# Mutating a minibinder against a YolD-like protein

Target, the YolD-like protein: MARNQRLVTDLDFQEAVEKQAAVRVFKDDHMVDSNAVVLRYSEKTVVVQTRVSDLTYYDRETCEFFEMKK

Starting binder: SNGLSVEEQIRELERDLEEIAKKLEVIKRKRRAEGGEEEEGEELEEEVAALRRKFQAFFKKLQAFRRRNRGEAEEAYQELLDKFIDYHQQFRQ

In silico complex, binder last:
């Protein structure tokens, strides 16, 4: 898999919300989620859908988010 | 769901969310009355667990609604999702 663009700015996250981007989520250099769909974000939190009925809140400051391509 | 129009589905979701909001307010008041203790009382714990299940059930219904009614209902979905997330964040705090 090619290395994906890291989401950093509010614009990055806003674009992800609008296109329902899937992301990989890393915490402490470990992947904690993949194919997580970005639903909303704030200054401190990124809200993702990880399964049909599952919603997960990630700390924006301690986690890294990489948009998955295709 | 058999036979429900998009409008009927939206109304059902709105009613479910209103019920969630009412129960959330009750829990918030009880937490203030208990003085912000780290561990909640046994009765309040049961109410919290029940509301957690309602949040989970609502989110599942909301995602099914979106899948069934993609396009036409997207605006309603986004509005319901905004309210749901706002209430859910309040509940988690």
């Amino acid at each position: 898999m090619a290395r994906n663009q890291r989401l950093v700015t509010d614009l990055d996250f806003q674009e992800a919300v609008e296109k329902q981007a899937a992301v990989r989520v890393f915490k402490d250099d470990h992947m904690v989620d993949s194919n997580a769909v970005v639903l909303r974000y704030s200054e401190k939190t990124v809200v993702v859908q990880t399964r049909v009925s599952d919603l997960t809140y990630y700390d924006r400051e301690t986690c890294e988010f990489f948009e998955m391509k295709k | 769901s058999n036979g429900l129009s998009v409008e009927e589905q939206i109304r059902e979701l709105e009613r479910d969310l209103e019920e969630i909001a009412k129960k959330l307010e009750v829990i918030k008041r009880k937490r203030r009355a208990e003085g912000g203790e780290e561990e909640e009382g046994e009765e309040l714990e049961e109410e919290v667990a029940a509301l957690r299940r309602k949040f989970q059930a609502f989110f599942k219904k909301l995602q099914a609604f979106r899948r069934r009614n993609r396009g036409e209902a997207e605006e309603a979905y986004q509005e319901l999702l905004d309210k749901f997330i706002d209430y859910h964040q309040q509940f988690r705090q």

However plausible, the structures and binding effects below were all computed, not measured.

## Trial 1

Here threonine in place of binder Ser5 and leucine in place of Phe59 raised predicted binding. On helix 2, Phe59 had rested against target Leu39, Gln49, Ser53 and Leu55, and leucine traded Leu39 for Asp54. Binder Gln63 gained a hydrogen bond to target Gln49, and binder Leu81 reached target Leu39. The smaller side chain may have let the helices settle better, though it was never separated from the loop mutation at position 5, which had no lasting contact. This became the current lead.

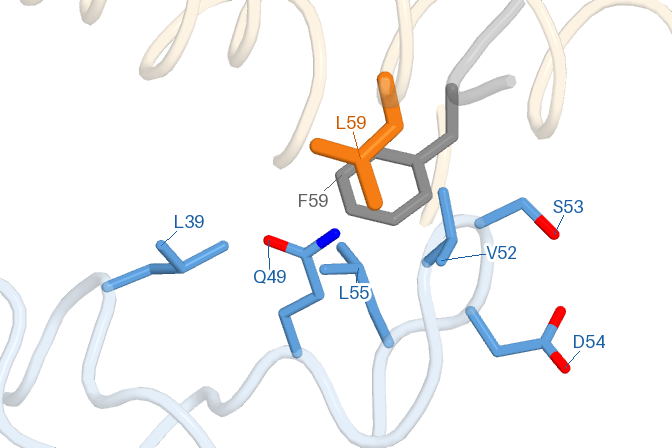
Leucine (orange) in place of binder Phe59 (gray), with target Leu39, Gln49, Asp54 and Leu55 (blue). Only one of the repeated predictions is pictured each time, with dashes for its possible hydrogen bonds; the text follows the consensus of the predictions, so the two can differ.

## Trial 2

There was reason to expect that valine in place of Lys60, aspartate in place of Leu81 and tyrosine in place of Ile85 made binding much weaker. No reliable complex emerged. In the current lead, these positions touched target Val52, Leu39 and Arg40. A charge beside nonpolar Leu39 or crowding by tyrosine could have been responsible.

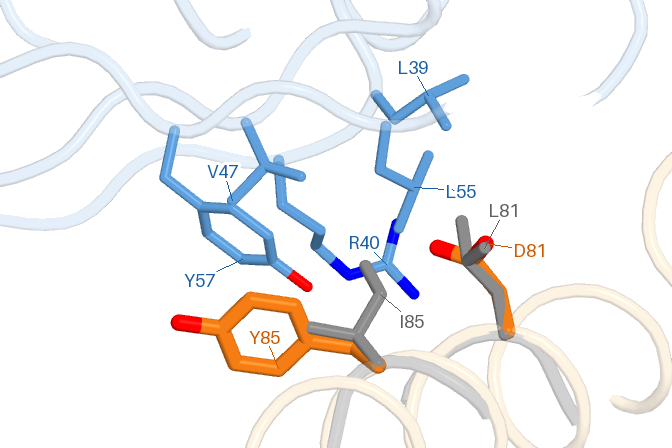
Aspartate and tyrosine in place of binder Leu81 and Ile85, overlaid on the earlier pose near target Leu39 and Arg40.

## Trial 3

The mutant had tryptophan in place of Lys60 and serine in place of both His88 and Gln89; predicted binding was greatly diminished. Its placement was uncertain. Binder Lys60 had touched target Val52, while His88 and Gln89 on helix 3 had lain against target Tyr57, the histidine also hydrogen bonding to it. Serines were probably too short to cover that ring.

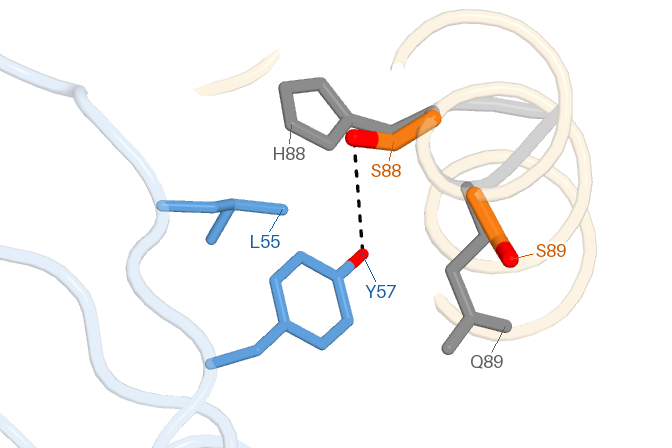
Serine in place of binder His88 and Gln89, with target Leu55 and Tyr57.

## Trial 4

With asparagine in place of Gln56 and tryptophan in place of Gln78, the binder was predicted to bind more weakly. The asparagine leaned on target Ser53. The tryptophan met target Val17 and Arg40 but gave up glutamine's hydrogen bonds to Arg40. Although binder Ile85 gained target Val47, binder Leu59 lost target Ser53 and Leu55, and binder Arg66 lost target Gln20, suggesting that helix 2 sat less snugly.

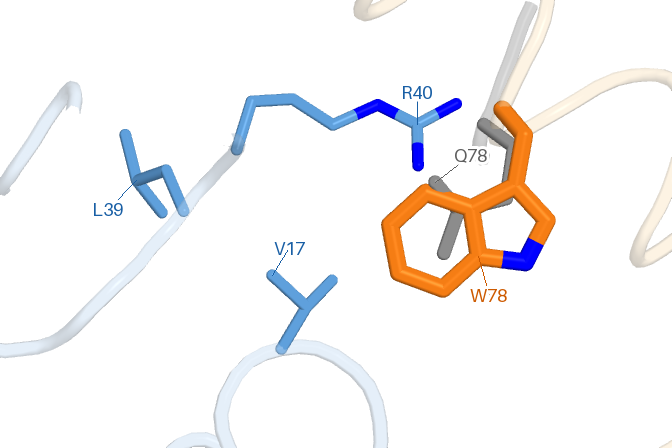
Tryptophan in place of binder Gln78, with target Val17, Leu39 and Arg40.

## Trial 5

Here methionine in place of Lys60, asparagine in place of Asp82 and tyrosine in place of Phe84 lowered predicted binding. Methionine added contact with target Ser53, and tyrosine stayed on target Leu55. Neutral asparagine could not keep the salt bridge to target Arg40, which also lost its contacts with binder Gln78 and Leu81. Binder Asp86 formed a replacement bridge, apparently without making up the loss.

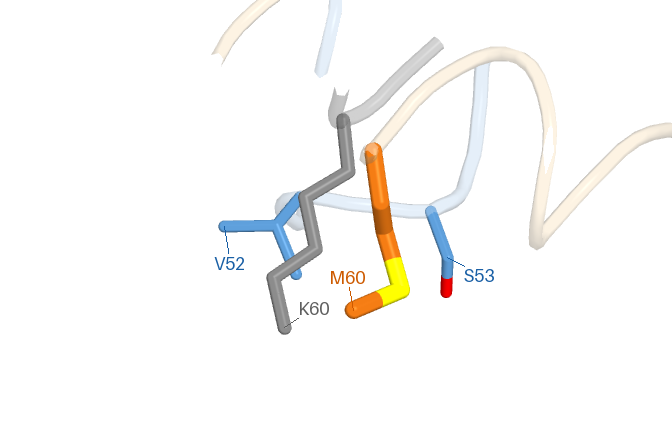
Methionine in place of binder Lys60, with target Val52 and Ser53.

## Trial 6

Glutamate in place of Leu81, valine in place of Phe84 and leucine in place of Gln89 were expected to make binding much weaker. The variant found no dependable position. The original helix 3 residues had covered target Leu39, Arg40, Leu55 and Tyr57, so adding charge and shortening a hydrophobic side chain plausibly spoiled the fit along those strands.

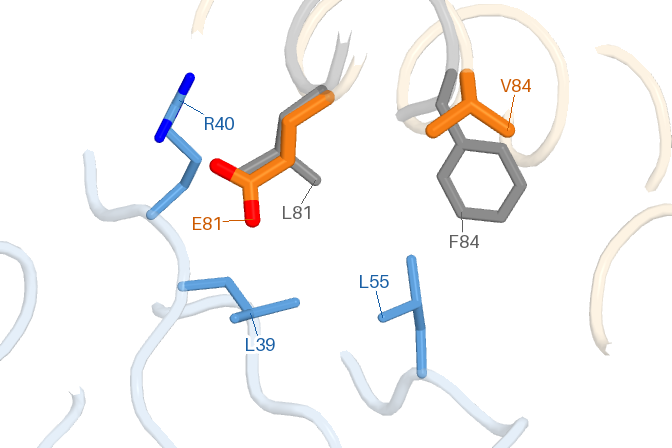
Glutamate and valine in place of binder Leu81 and Phe84, superimposed on the earlier pose with target Leu39, Arg40 and Leu55.

## Trial 7

The mutant carried leucine in place of Gln56 and arginine in place of Leu59; computed binding was sharply diminished. No convincing arrangement appeared. Binder Gln56 had only grazed target Ser53 and Asp54, whereas binder Leu59 had nestled against those and target Gln49 and Leu55. A long, charged arginine seemed ill suited to that spot.

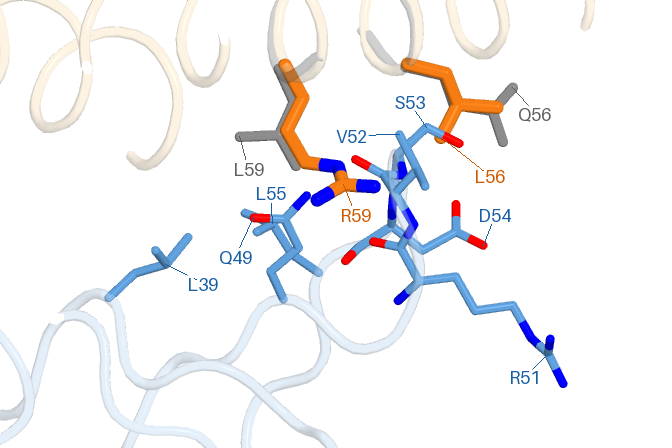
Leucine and arginine in place of binder Gln56 and Leu59, overlaid on the earlier pose with target Gln49, Ser53, Asp54 and Leu55.

## Trial 8

With glycine in place of Gln56, tyrosine in place of Leu59 and leucine in place of Arg66, the binder was modelled to bind far more weakly. Its docking was unresolved. Glycine may have loosened helix 2, tyrosine's hydroxyl may have fitted poorly near target Leu55, and leucine may have missed arginine's contact with target Gln20.

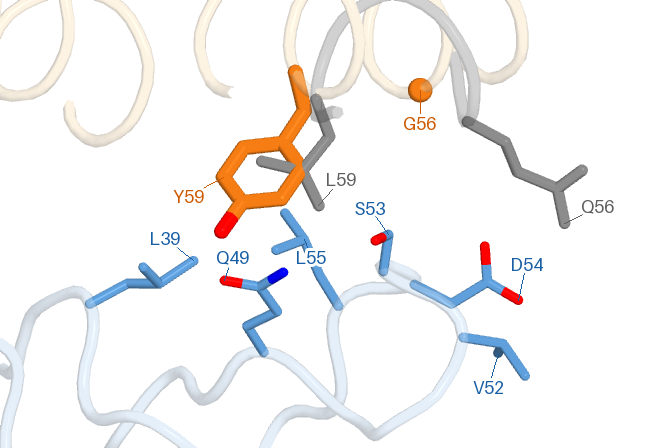
Glycine and tyrosine in place of binder Gln56 and Leu59, with target Gln49, Ser53, Asp54 and Leu55.

## Trial 9

Here glutamate in place of Leu81 and tryptophan in place of Arg92 lowered predicted binding steeply. There was no trustworthy complex to inspect. Every variant with an acid at position 81 had now fared badly despite the nearby target Arg40, suggesting that covering target Leu39 mattered more. Replacing the arginine that lay against target Tyr57 could also have hurt.

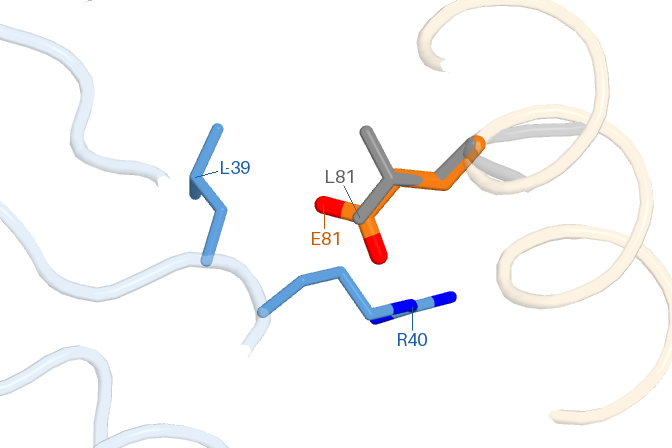
Glutamate in place of binder Leu81, superimposed on the earlier pose with target Leu39 and Arg40.

## Trial 10

There was reason to expect that methionine in place of Ile85, tryptophan in place of Gln89 and valine in place of Arg92 made binding much weaker. The binder could not be placed reliably. Its Ile85 had touched target Arg40, and the other two had flanked target Tyr57. Greater hydrophobicity around that ring was apparently no substitute for fit.

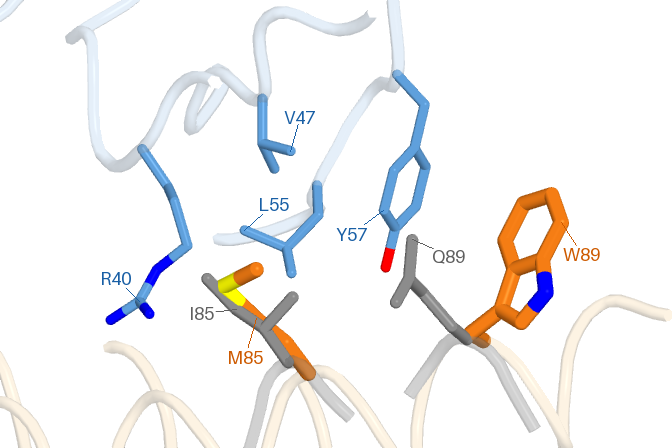
Methionine and tryptophan in place of binder Ile85 and Gln89, with target Arg40, Val47 and Tyr57.

## Trial 11

The mutant had glutamine in place of Lys60 and leucine in place of His88; predicted binding was greatly diminished. No clear binding mode remained. The lysine had touched target Val52, and the histidine had spanned target Leu55 and Tyr57. Leucine's side chain could not hydrogen bond to Tyr57, a likely cost, though not one tested alone.

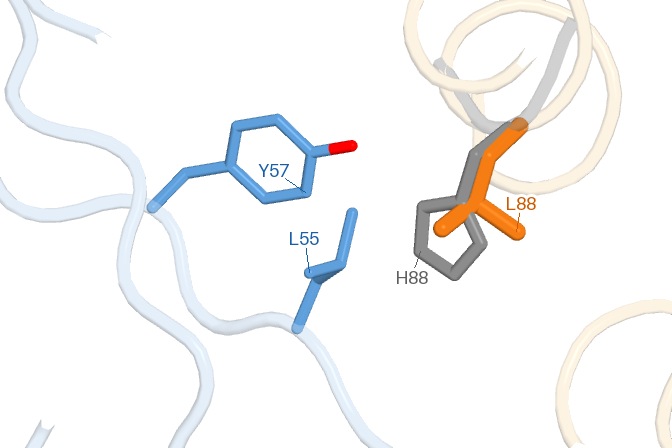
Leucine in place of binder His88, overlaid on the earlier pose with target Leu55 and Tyr57.

## Trial 12

With tryptophan in place of Gln56 and glutamate in place of Gln78, the binder was predicted to bind far more weakly. Its orientation was uncertain. Tryptophan may have been too bulky beside target Ser53 and Asp54. Glutamate could in principle have paired with target Arg40, glutamine's former partner, so its role stayed unclear.

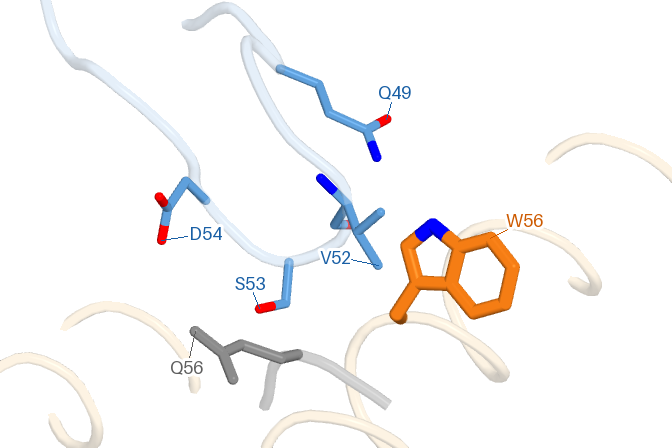
Tryptophan in place of binder Gln56, with target Val52, Ser53 and Asp54.

## Trial 13

Here lysine in place of Gln78 and arginine in place of Gln89 lowered predicted binding. The first glutamine had hydrogen bonded to target Arg40, and the second had rested on target Tyr57. Both mutations added positive charge to helix 3, but the modelled complex was too uncertain to show which mattered.

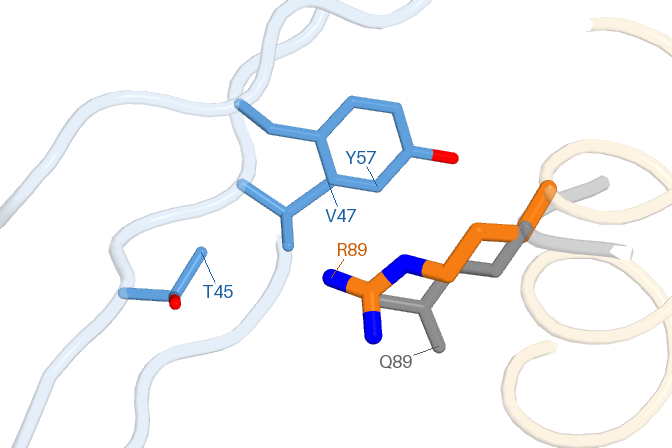
Arginine in place of binder Gln89, with target Thr45, Val47 and Tyr57.

## Trial 14

Methionine in place of Gln63 and leucine in place of Phe84 were expected to make binding much stronger. Position 63 on helix 2 exchanged its hydrogen bond to target Gln49 for packing against target Gln20 and Leu39, while the leucine kept contact with target Leu55. Binder Gln56 settled onto target Asp54, and binder Arg66 hydrogen bonded to the backbone of target Val17. Flexible nonpolar side chains plausibly fitted the target's leucines better, though neither mutation was isolated. Both joined the current lead.

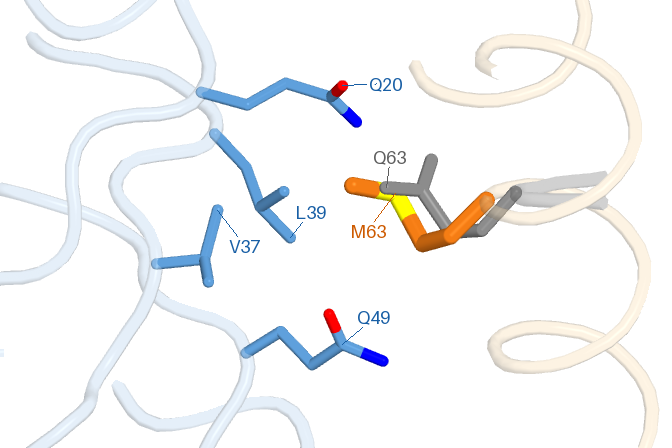
Methionine in place of binder Gln63, with target Gln20, Leu39 and Gln49.

## Trial 15

The mutant carried alanine in place of Lys60, glutamine in place of Glu72 and lysine in place of Gln78; computed binding was enhanced. Binder Ala60 and Gln56 made backbone hydrogen bonds to target Ser53, and binder Ile85 reached target Leu55. Loop position 72 had no lasting contact before or after, and position 78 let go of target Arg40, so those hydrogen bonds appeared dispensable. Alanine perhaps allowed a closer approach, but credit could not be divided. All three joined the current lead.

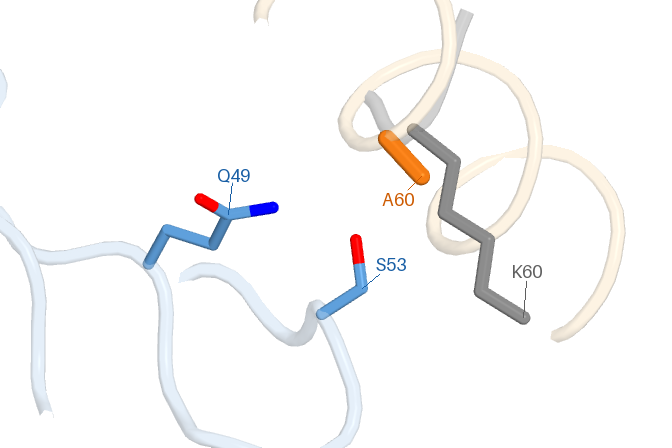
Alanine in place of binder Lys60, with target Gln49 and Ser53.

## Trial 16

With tyrosine in place of Leu59 and histidine in place of Arg66, the binder was predicted to bind far more weakly. No dependable complex formed. The leucine had sat among target Leu39, Gln49 and Leu55, where a ring bearing a hydroxyl may not have fitted. Histidine was perhaps too short to reach the backbone of target Val17.

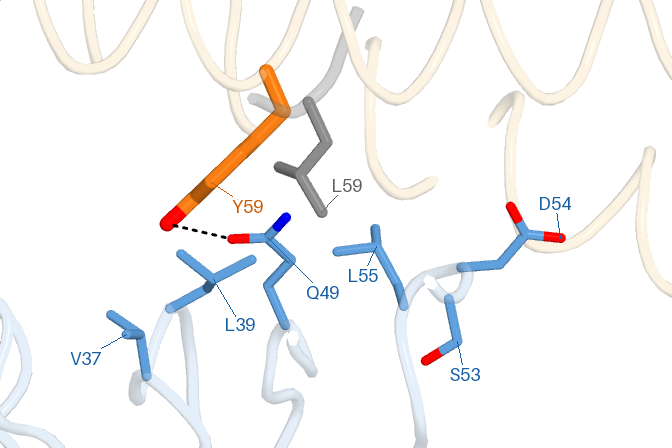
Tyrosine in place of binder Leu59, with target Leu39, Gln49 and Leu55.

## What the target wanted

The best design came from trial 15 and was predicted to bind far better than the start. It carried Thr5, Leu59, Ala60, Met63, Gln72, Lys78 and Leu84.

Final binder: SNGLTVEEQIRELERDLEEIAKKLEVIKRKRRAEGGEEEEGEELEEEVAALRRKFQAFLAKLMAFRRRNRGQAEEAYKELLDKLIDYHQQFRQ

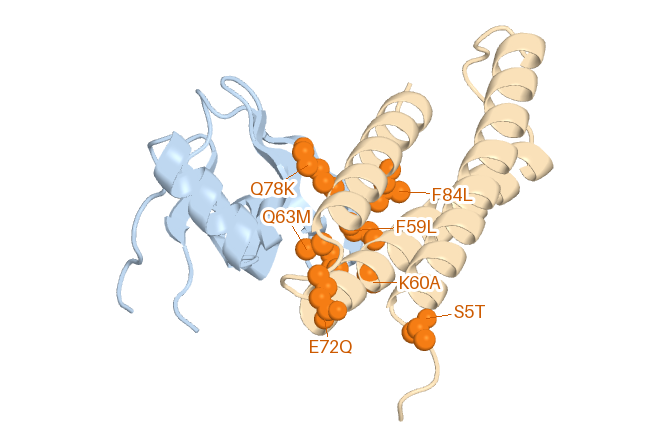
The final complex, with the target pale blue, the binder pale orange and the mutated side chains as orange spheres.

The predictions favored an aliphatic center, with binder Leu59, Met63, Leu81, Leu84 and Ile85 covering target Leu39, Val47 and Leu55. On helix 3, they favored an acid at position 82 to pair with target Arg40, and binder His88, Gln89 and Arg92 around target Tyr57, with the histidine supplying a hydrogen bond. On helix 2, they favored polar Gln56 and small Ala60 beside target Ser53, while the long side chains of binder Arg66 and loop residue Arg70 reached the backbone of target Val17 and Glu18.

They disfavored acids at binder position 81, arginine or tyrosine at 59, and replacement of Gln56, Arg66, Asp82 or the binder residues around target Tyr57. Because every trial combined mutations, each of these preferences remained an inference.